# Binding loops against a DsrH-like protein: a study in predicted mutations

## The chemical problem

The target is a DsrH-like protein from an unclassified Methanothrix, and the binder is an antibody Fv with a heavy and a light chain. The site is chemically mixed. Target Val69, Val87 and Leu89 offer a greasy patch on the strands, flanked by the positive Arg67 and Arg95. Lys83 and Lys85 add positive charge in a loop, while the helices carry acids such as Glu58, Glu61, Asp62 and Asp99. A binder must therefore bury hydrophobic surface and match charges of both signs.

No laboratory measurement supports the structures or the binding outcomes below; both are computed predictions.

Target: MEQDRQLHSDAKGPRVDVFLLTKPPFSERARFCMRLISLSENAVLYLAGDGVYMLLEEALEDLPLNRIVACQEDLEARGVQAKDKTVVLVDFYERLVDDAMNEENKLYAF

Starting binder: VH: EVQLQQSGTVLARPGTSVKMSCKASGYTLTNYQVHWVKQRPGQGLEWIGSIDAYFDIINYKQKFKGKAKLTAVTSASTAYMEVNSLTNEDSAVYYCTRATLRKGLEYWGQGTLVTVSA VL: DIQMTQTTSSLSASLGDRVTIGCRASQDIGKDLNWYQQKPDGAVRLLIYYASKLASGVPSRFSGSGSGTHFSLTISNLEQEDIGTYFCHQDYSRPYTFGSGTKLEIK

Residues are numbered sequentially along each chain. CDR-H1 to H3 are the heavy-chain binding loops, and CDR-L1 to L3 those of the light chain. The reference is the best design so far, at first the starting binder, and each mutant is compared with it.

## Heavy-chain Asn31 to His

Does binding survive heavy-chain Asn31 to His intact?

Prediction: Yes, intact. The reference stays as it is. In CDR-H1, Asn31 makes a backbone hydrogen bond to target Arg67. His31 keeps that bond, adds another from its backbone to Asn66, and packs against Pro14 and Val16. The original bond doesn't depend on the side chain, which may be why the swap is tolerated.

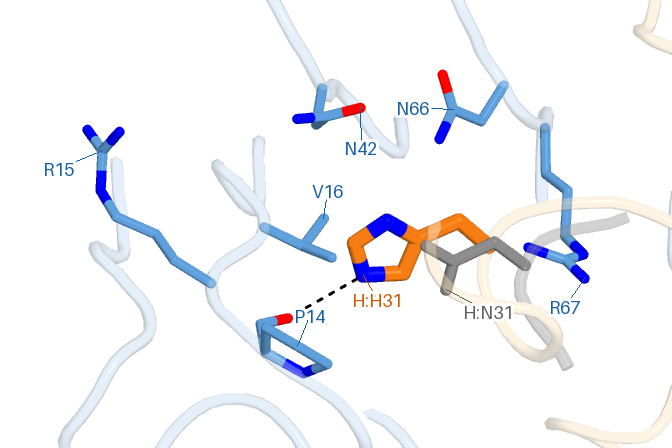
Close-up of heavy-chain Asn31 to His, with the old side chain gray, the new one orange, and target residues Pro14, Val16, Asn66 and Arg67 among those in blue. Here and below, any dashes link polar atoms that lie close in one sampled model; some don't hold up in repeat predictions, and the text doesn't count them.

## Heavy-chain Leu101 to Ala

Is it true that heavy-chain Leu101 to Ala would leave binding to the target unaffected?

Prediction: No, binding would rise, by a plain margin. Ala101 is carried forward in the new reference. In CDR-H3, Leu101 packs on target Leu65, Ile68 and Lys85, with a backbone hydrogen bond to Lys85. Ala101 instead pairs backbone to backbone with Asn66 and rests on Arg67 and Ile68. The smaller side chain may leave room for that pairing.

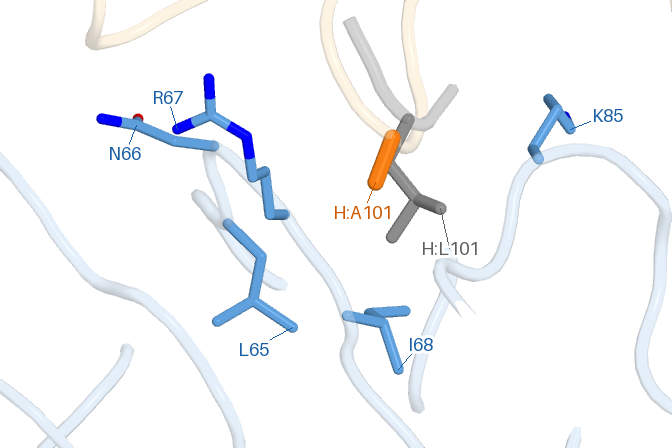
Close-up of heavy-chain Leu101 to Ala, with target residues Leu65, Asn66, Arg67, Ile68 and Lys85.

## Light-chain Tyr50 to Phe

Label the light-chain Tyr50 to Phe variant as gain, loss, or neutral with respect to binding.

Prediction: Neutral. The reference is unchanged. Tyr50, in CDR-L2, lies against target Glu58 and Glu61, and Phe50 does the same. The mutation removes only a hydroxyl, which has no hydrogen bond to the target in the model, so little seems to be lost.

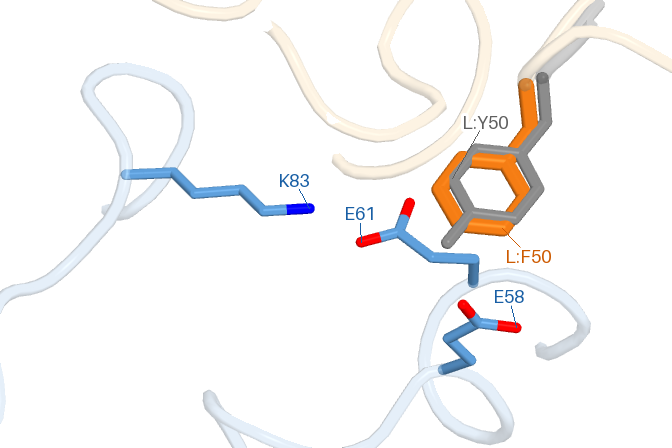
Close-up of light-chain Tyr50 to Phe, with target residues Glu58, Glu61 and Lys83.

## Heavy-chain Thr28 to Ile with light-chain Arg94 to Glu

True or false: relative to the reference, heavy-chain Thr28 to Ile plus light-chain Arg94 to Glu would favor binding to the target.

Prediction: False; binding would be unaffected, and the reference stands. In CDR-H1, Ile28 keeps the packing of Thr28 on target Pro14. In CDR-L3, Arg94 holds Asp84 through backbone and side-chain hydrogen bonds and by packing; Glu94, which shares Asp84's negative charge, has no lasting contact. The binder also shifts. Light-chain Tyr96 gains packing on Lys85, but light-chain Asp32 loses its salt bridge there, light-chain Asp91 its packing there, and heavy-chain Asn31 its bond to Arg67. The contacts don't explain why these losses carry no predicted cost.

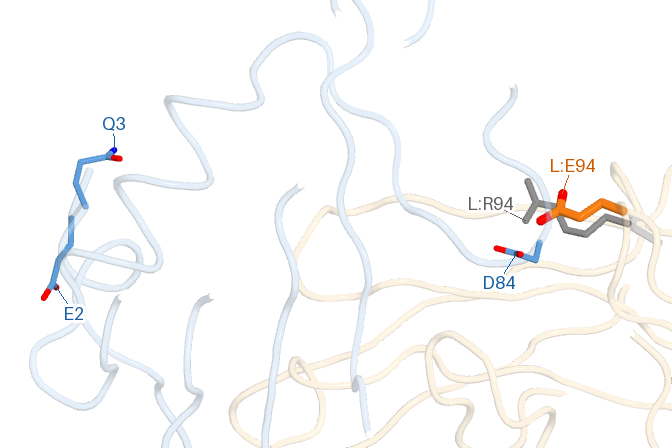
Close-up of light-chain Arg94 to Glu, with target residues Glu2, Gln3 and Asp84.

## Heavy-chain Ala53 to Gln with light-chain Arg94 to Val

Can you tell me, please, whether binding to the target gets worse or better with the heavy-chain Ala53 to Gln, light-chain Arg94 to Val variant?

Prediction: Worse, most likely, by a plain margin. The reference is kept. Position 53, in CDR-H2, has no lasting target contact before or after. Val94 loses every Arg94 contact with target Asp84, and light-chain Asp32 loses its salt bridge with Lys85. The Glu94 mutant shows the same losses without a predicted penalty, so they can't by themselves account for this result, and the two mutations aren't separated.

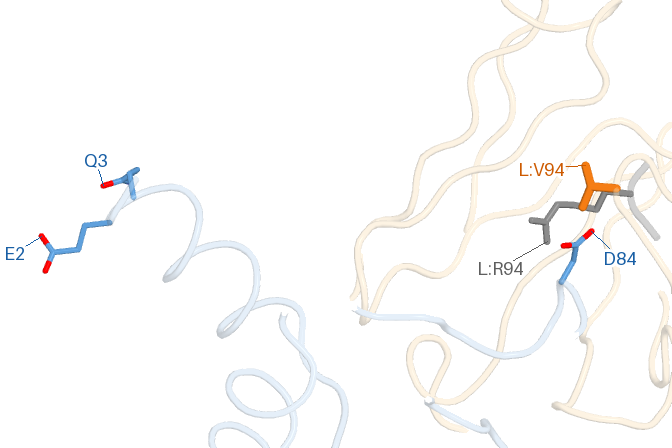
Close-up of light-chain Arg94 to Val, with target residues Glu2, Gln3 and Asp84.

## Heavy-chain Asp56 to Ile

Does binding survive heavy-chain Asp56 to Ile intact?

Prediction: Yes, intact. The reference doesn't change. Neither Asp56 nor Ile56, in CDR-H2, has a lasting contact with the target. Even a switch from charged to greasy may matter little where the side chain meets so little of its partner.

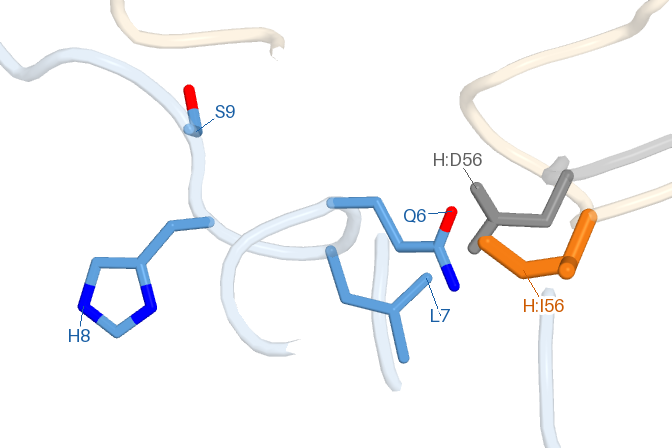
Close-up of heavy-chain Asp56 to Ile, with target residues Gln6, Leu7, His8 and Ser9.

## Heavy-chain Phe55 to Thr

Is it true that heavy-chain Phe55 to Thr would leave binding to the target unaffected?

Prediction: No, binding would drop, plainly. Phe55 remains in the reference. This CDR-H2 residue covers target Arg67, Val69, Val87, Leu89 and Arg95. Thr55 loses that packing and offers a backbone hydrogen bond to Arg95. The side chain of heavy-chain Tyr54 also gains a bond to Arg95's backbone, while Asn31 loses its bond to Arg67. Thr is probably too small and polar to replace the buried aromatic surface.

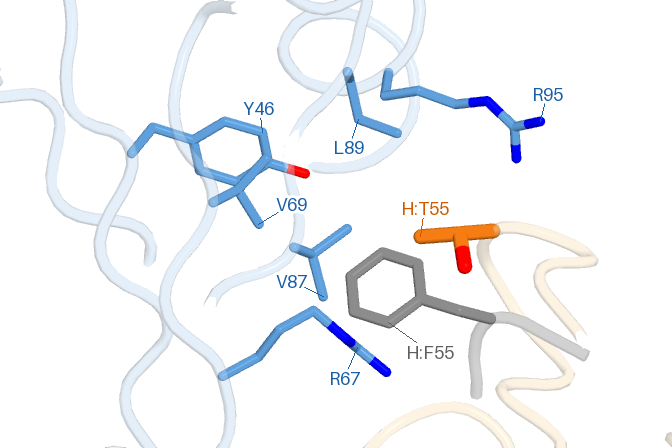
Close-up of heavy-chain Phe55 to Thr, with target residues Tyr46, Arg67, Val69, Val87, Leu89 and Arg95.

## Heavy-chain Tyr32 to Asp with heavy-chain Ile57 to Val

Label the heavy-chain Tyr32 to Asp, Ile57 to Val variant as gain, loss, or neutral with respect to binding.

Prediction: Loss, and a large one. The reference holds. Tyr32, in CDR-H1, packs on target Asn66; Asp32 makes only a backbone hydrogen bond to Arg67. In CDR-H2, Ile57 grazes Val87, and Val57 grazes Val87 and Leu89. The binder shifts: heavy-chain Gln33, Asp52 and Phe55 find new contacts, but light-chain Asp32 and Asp91 lose theirs with Lys85. Trading an aromatic ring for a small charged group may hurt, though the pair leaves the cause unsettled.

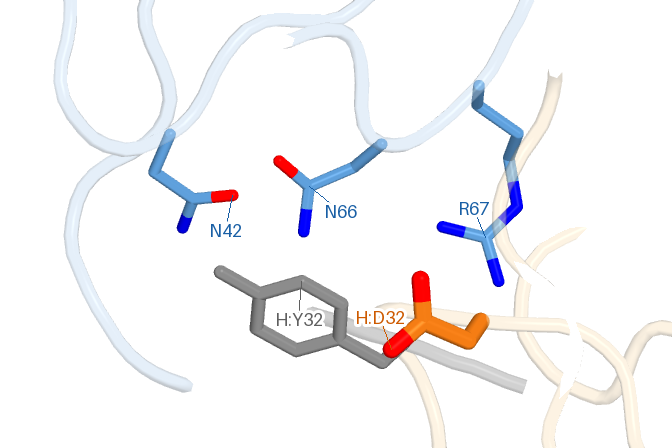
Close-up of heavy-chain Tyr32 to Asp, with target residues Asn42, Asn66 and Arg67.

## Heavy-chain Thr100 to Asn with heavy-chain Lys103 to Gly

True or false: relative to the reference, heavy-chain Thr100 to Asn plus Lys103 to Gly would favor binding to the target.

Prediction: True, by a plain margin. Both mutations join Ala101 in the new reference. All three sit in CDR-H3. Asn100 touches target Leu65 and Asn66 as lightly as Thr100 does. Lys103 has no lasting contact, while Gly103 lightly meets Lys85; light-chain Asp91 loses its packing on that lysine. Removing a positive charge near Lys85 may help, but the mutations arrive together and neither can claim the gain.

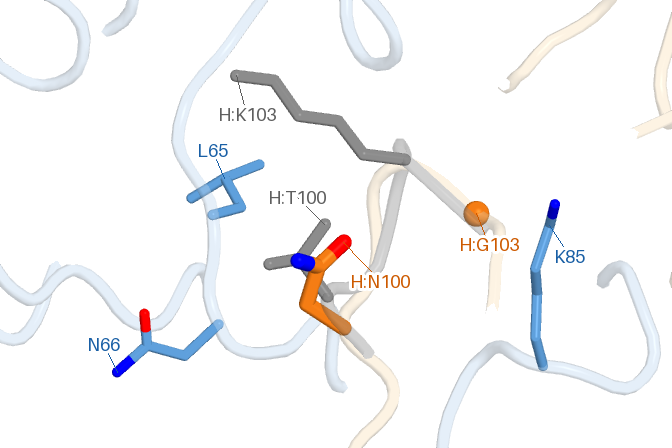
Close-up of heavy-chain Thr100 to Asn and Lys103 to Gly, with target residues Leu65, Asn66 and Lys85.

## Heavy-chain Phe55 to Gly with light-chain Tyr92 to Lys

Can you tell me, please, whether binding to the target gets worse or better with the heavy-chain Phe55 to Gly, light-chain Tyr92 to Lys variant?

Prediction: Worse, most likely, and by a large margin. The reference is retained. Gly55 gives up the broad packing of Phe55 and only grazes target Arg95. In CDR-L3, Tyr92 lightly touches Asp84, and Lys92 touches both Asp84 and the like-charged Lys83. The binder shifts, and heavy-chain Tyr54 loses its backbone hydrogen bond to Arg95. The missing aromatic surface is a likely contributor, but the share of each mutation is unknown.

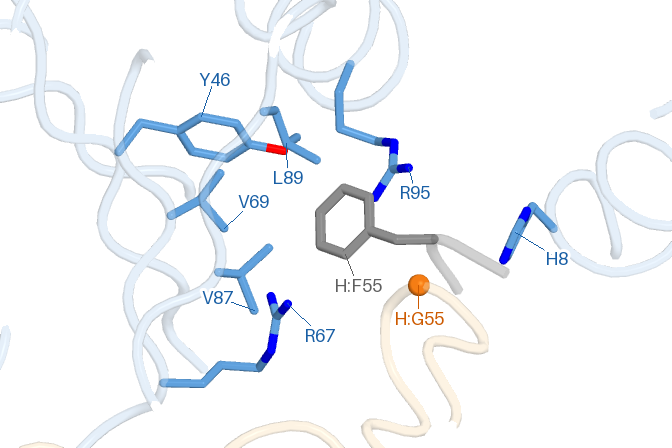
Close-up of heavy-chain Phe55 to Gly, with target residues His8, Tyr46, Arg67, Val69, Val87, Leu89 and Arg95.

## Heavy-chain Asp52 to Asn

Does binding survive heavy-chain Asp52 to Asn intact?

Prediction: No, it weakens, plainly. Asp52 stays in the reference. In CDR-H2, Asp52 forms a salt bridge with target Arg67. Asn52 turns to Asn66 instead, with hydrogen bonds and packing. As the binder shifts, heavy-chain Thr30 and Asn31 gain hydrogen bonds, but Tyr32 loses its bond to Asn66 and Tyr54 its packing on Asp99. A neutral side chain can't form the salt bridge with Arg67, which probably contributes.

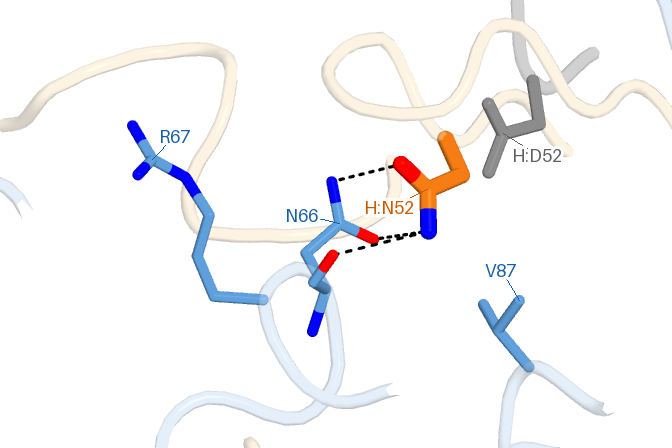
Close-up of heavy-chain Asp52 to Asn, with target residues Asn66, Arg67 and Val87.

## Heavy-chain Tyr32 to Leu

Is it true that heavy-chain Tyr32 to Leu would leave binding to the target unaffected?

Prediction: Yes, essentially unaffected. The reference keeps Tyr32. That residue now both hydrogen-bonds to target Asn66 and packs on it; Leu32 only brushes Pro64 and Asn66. The binder shifts, costing the salt bridge between heavy-chain Asp52 and Arg67 and the packing of Phe55 on Arg67. In return, Asn31 bonds to Asn66 through its backbone, Gln33 packs on Asn66, and Tyr54 packs on Val16. These new contacts may offset the losses.

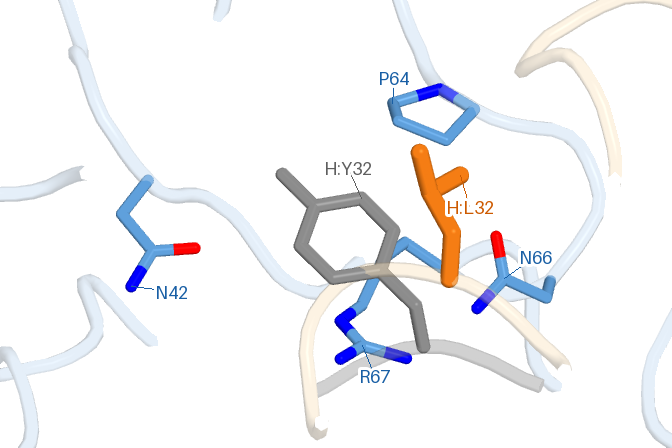
Close-up of heavy-chain Tyr32 to Leu, with target residues Asn42, Pro64, Asn66 and Arg67.

## Heavy-chain Phe55 to Met with light-chain Asp32 to Trp

Label the heavy-chain Phe55 to Met, light-chain Asp32 to Trp variant as gain, loss, or neutral with respect to binding.

Prediction: Loss, again a large one. The reference is untouched. Met55 still packs on target Arg67, Val69 and Val87 but no longer reaches Leu89 or Arg95. In CDR-L1, Asp32 forms salt bridges with Lys83 and Lys85; Trp32 packs on Glu61 and Lys85. Heavy-chain Asn31 also loses its bond to Arg67 as the binder shifts. An uncharged Trp can't replace the salt bridges, a plausible part of the cost, but the mutations aren't tested apart.

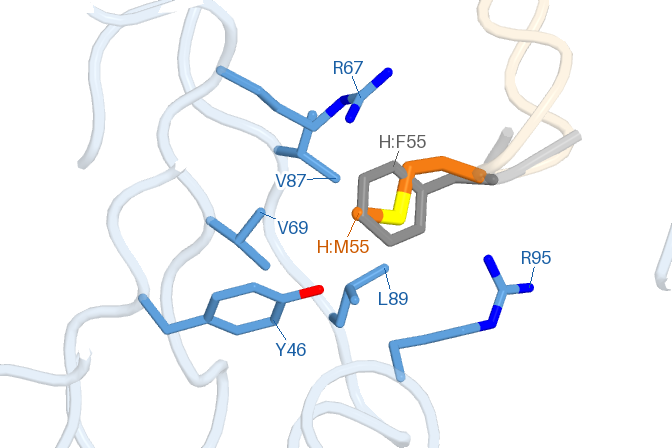
Close-up of heavy-chain Phe55 to Met, with target residues Tyr46, Arg67, Val69, Val87, Leu89 and Arg95.

## Heavy-chain Tyr32 to Ser with heavy-chain Asp56 to Trp

True or false: relative to the reference, heavy-chain Tyr32 to Ser plus Asp56 to Trp would favor binding to the target.

Prediction: False; it would disfavor binding, plainly. The reference remains. Ser32 just grazes target Asn66, where Tyr32 bonds and packs. Trp56 packs on Gln6, while Asp56 only brushes Met1. The binder shifts, and Phe55 loses its packing on Arg67 and Leu89, a likely part of the cost. New packing by heavy-chain Gln33 and Ala101 and light-chain Asp91 doesn't appear to compensate. Which mutation is responsible stays open.

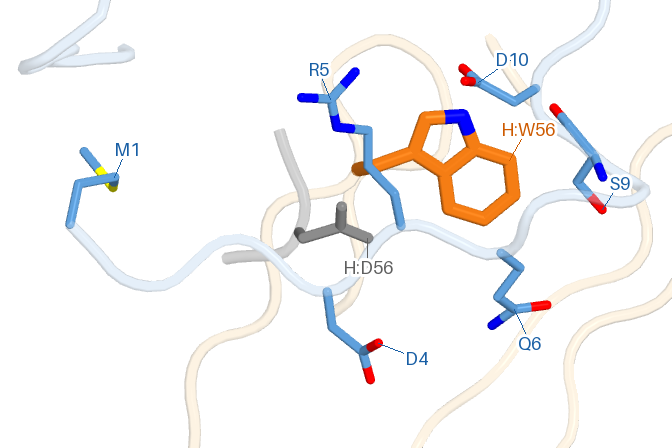
Close-up of heavy-chain Asp56 to Trp, with target residues Met1, Asp4, Arg5, Gln6, Ser9 and Asp10.

## Heavy-chain Tyr32 to His with light-chain Arg94 to Ser

Can you tell me, please, whether binding to the target gets worse or better with the heavy-chain Tyr32 to His, light-chain Arg94 to Ser variant?

Prediction: Worse, most likely, by a plain margin. The reference carries on. His32 keeps the packing on target Asn66 but not the hydrogen bond. Ser94 keeps the packing and backbone bond to Asp84 but loses the side-chain bond. Each mutation thus removes a polar contact, and together these losses may explain the drop.

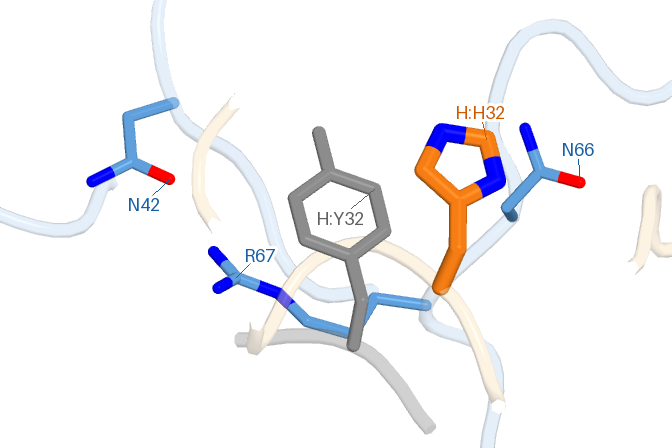
Close-up of heavy-chain Tyr32 to His, with target residues Asn42, Asn66 and Arg67.

## Light-chain Lys31 to His

Does binding survive light-chain Lys31 to His intact?

Prediction: No, it weakens, plainly. Lys31 stays in the reference. In CDR-L1, it forms a salt bridge with target Glu58, whereas His31 has no lasting contact. The binder shifts; heavy-chain Asn31 gains a side-chain hydrogen bond to Arg67, but heavy-chain Asp52 loses its salt bridge there. His is shorter than Lys and less reliably charged, so it is probably a poorer partner for Glu58.

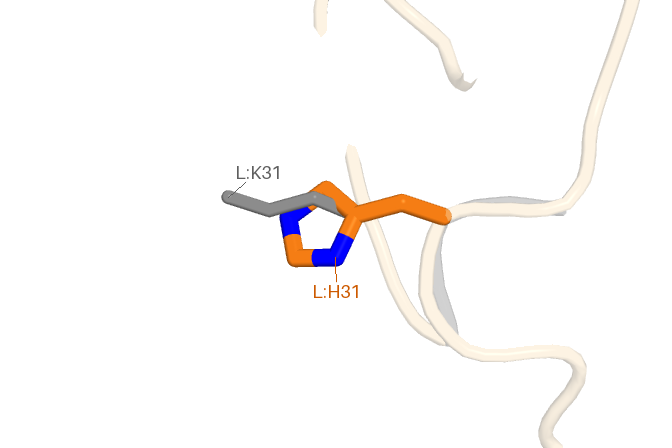
Close-up of light-chain Lys31 to His, with the old binder laid onto the new pose and no target residue close enough to be drawn.

## Heavy-chain Arg102 to Leu

Is it true that heavy-chain Arg102 to Leu would leave binding to the target unaffected?

Prediction: Yes, essentially unaffected. The reference keeps Arg102. This CDR-H3 residue packs on target Pro64; Leu102 packs on Leu60 and Glu61 and adds a backbone hydrogen bond to Lys85. The binder shifts, breaking the salt bridges of light-chain Lys31 with Glu58 and Lys53 with Asp62. Heavy-chain Asp56 gains hydrogen bonds to Gln6 and His8, and Ile57 packs on Val87. Gains and losses may roughly cancel.

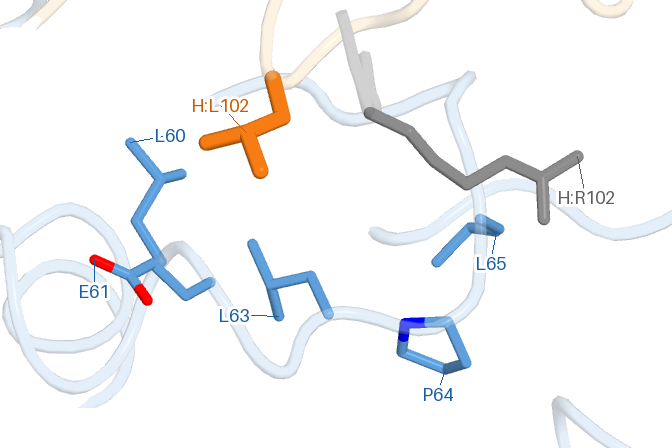
Close-up of heavy-chain Arg102 to Leu, with target residues Leu60, Glu61, Leu63, Pro64 and Leu65.

## Heavy-chain Phe55 to Ala

Label the heavy-chain Phe55 to Ala variant as gain, loss, or neutral with respect to binding.

Prediction: Loss, a large one. Phe55 stays. Ala55 loses all the packing on target Arg67, Val69, Val87, Leu89 and Arg95 and gains only a backbone hydrogen bond to Arg95. With no second mutation involved, the drop belongs to this position; a methyl group is probably too small to cover the greasy patch.

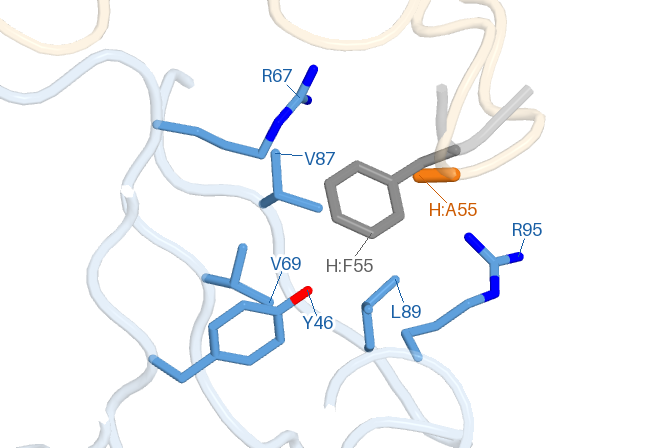
Close-up of heavy-chain Phe55 to Ala, with target residues Tyr46, Arg67, Val69, Val87, Leu89 and Arg95.

## The overall best design

The best design is the starting binder with three heavy-chain mutations, all in CDR-H3: Thr100 to Asn, Leu101 to Ala and Lys103 to Gly. Its predicted binding is far better than the start's.

Final binder: VH: EVQLQQSGTVLARPGTSVKMSCKASGYTLTNYQVHWVKQRPGQGLEWIGSIDAYFDIINYKQKFKGKAKLTAVTSASTAYMEVNSLTNEDSAVYYCTRANARGGLEYWGQGTLVTVSA VL: DIQMTQTTSSLSASLGDRVTIGCRASQDIGKDLNWYQQKPDGAVRLLIYYASKLASGVPSRFSGSGSGTHFSLTISNLEQEDIGTYFCHQDYSRPYTFGSGTKLEIK

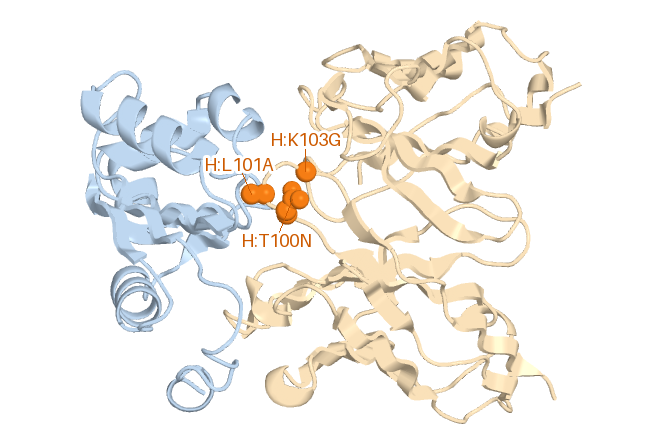
The whole final complex, with the target pale blue, the binder pale orange, and the side chains that differ from the start as orange spheres.

## What this target wants from a binder

The predictions most clearly favor a large aromatic at heavy-chain 55, over target Val69, Val87 and Leu89 and between Arg67 and Arg95. Thr and Ala fail there on their own; Gly and Met fail in pairs. Small or polar side chains are best avoided.

Charge matching comes next. The predictions favor an acid at heavy-chain 52 for Arg67 and Lys at light-chain 31 for Glu58. Neither salt bridge is indispensable, since each is lost in a shifted mutant that holds its predicted binding. Light-chain Asp32 and Asp91 pair with the target lysines and Lys53 with Asp62; keeping them is sensible, though none is tested alone.

In CDR-H3, a small residue at 101 is favored over Leu. Asn100 with Gly103 is favored as a pair, with the credit unresolved. Position 102 accepts Arg or Leu.

Elsewhere there is more freedom. Heavy-chain 31 accepts His, 56 accepts Ile, and light-chain 50 works equally well with Tyr or Phe. Heavy-chain 32 tolerates Leu, but Asp, Ser and His there all appear in losing pairs, so polar replacements deserve caution. Light-chain 94 remains unclear: Glu appears in a neutral pair, Val and Ser in weaker ones.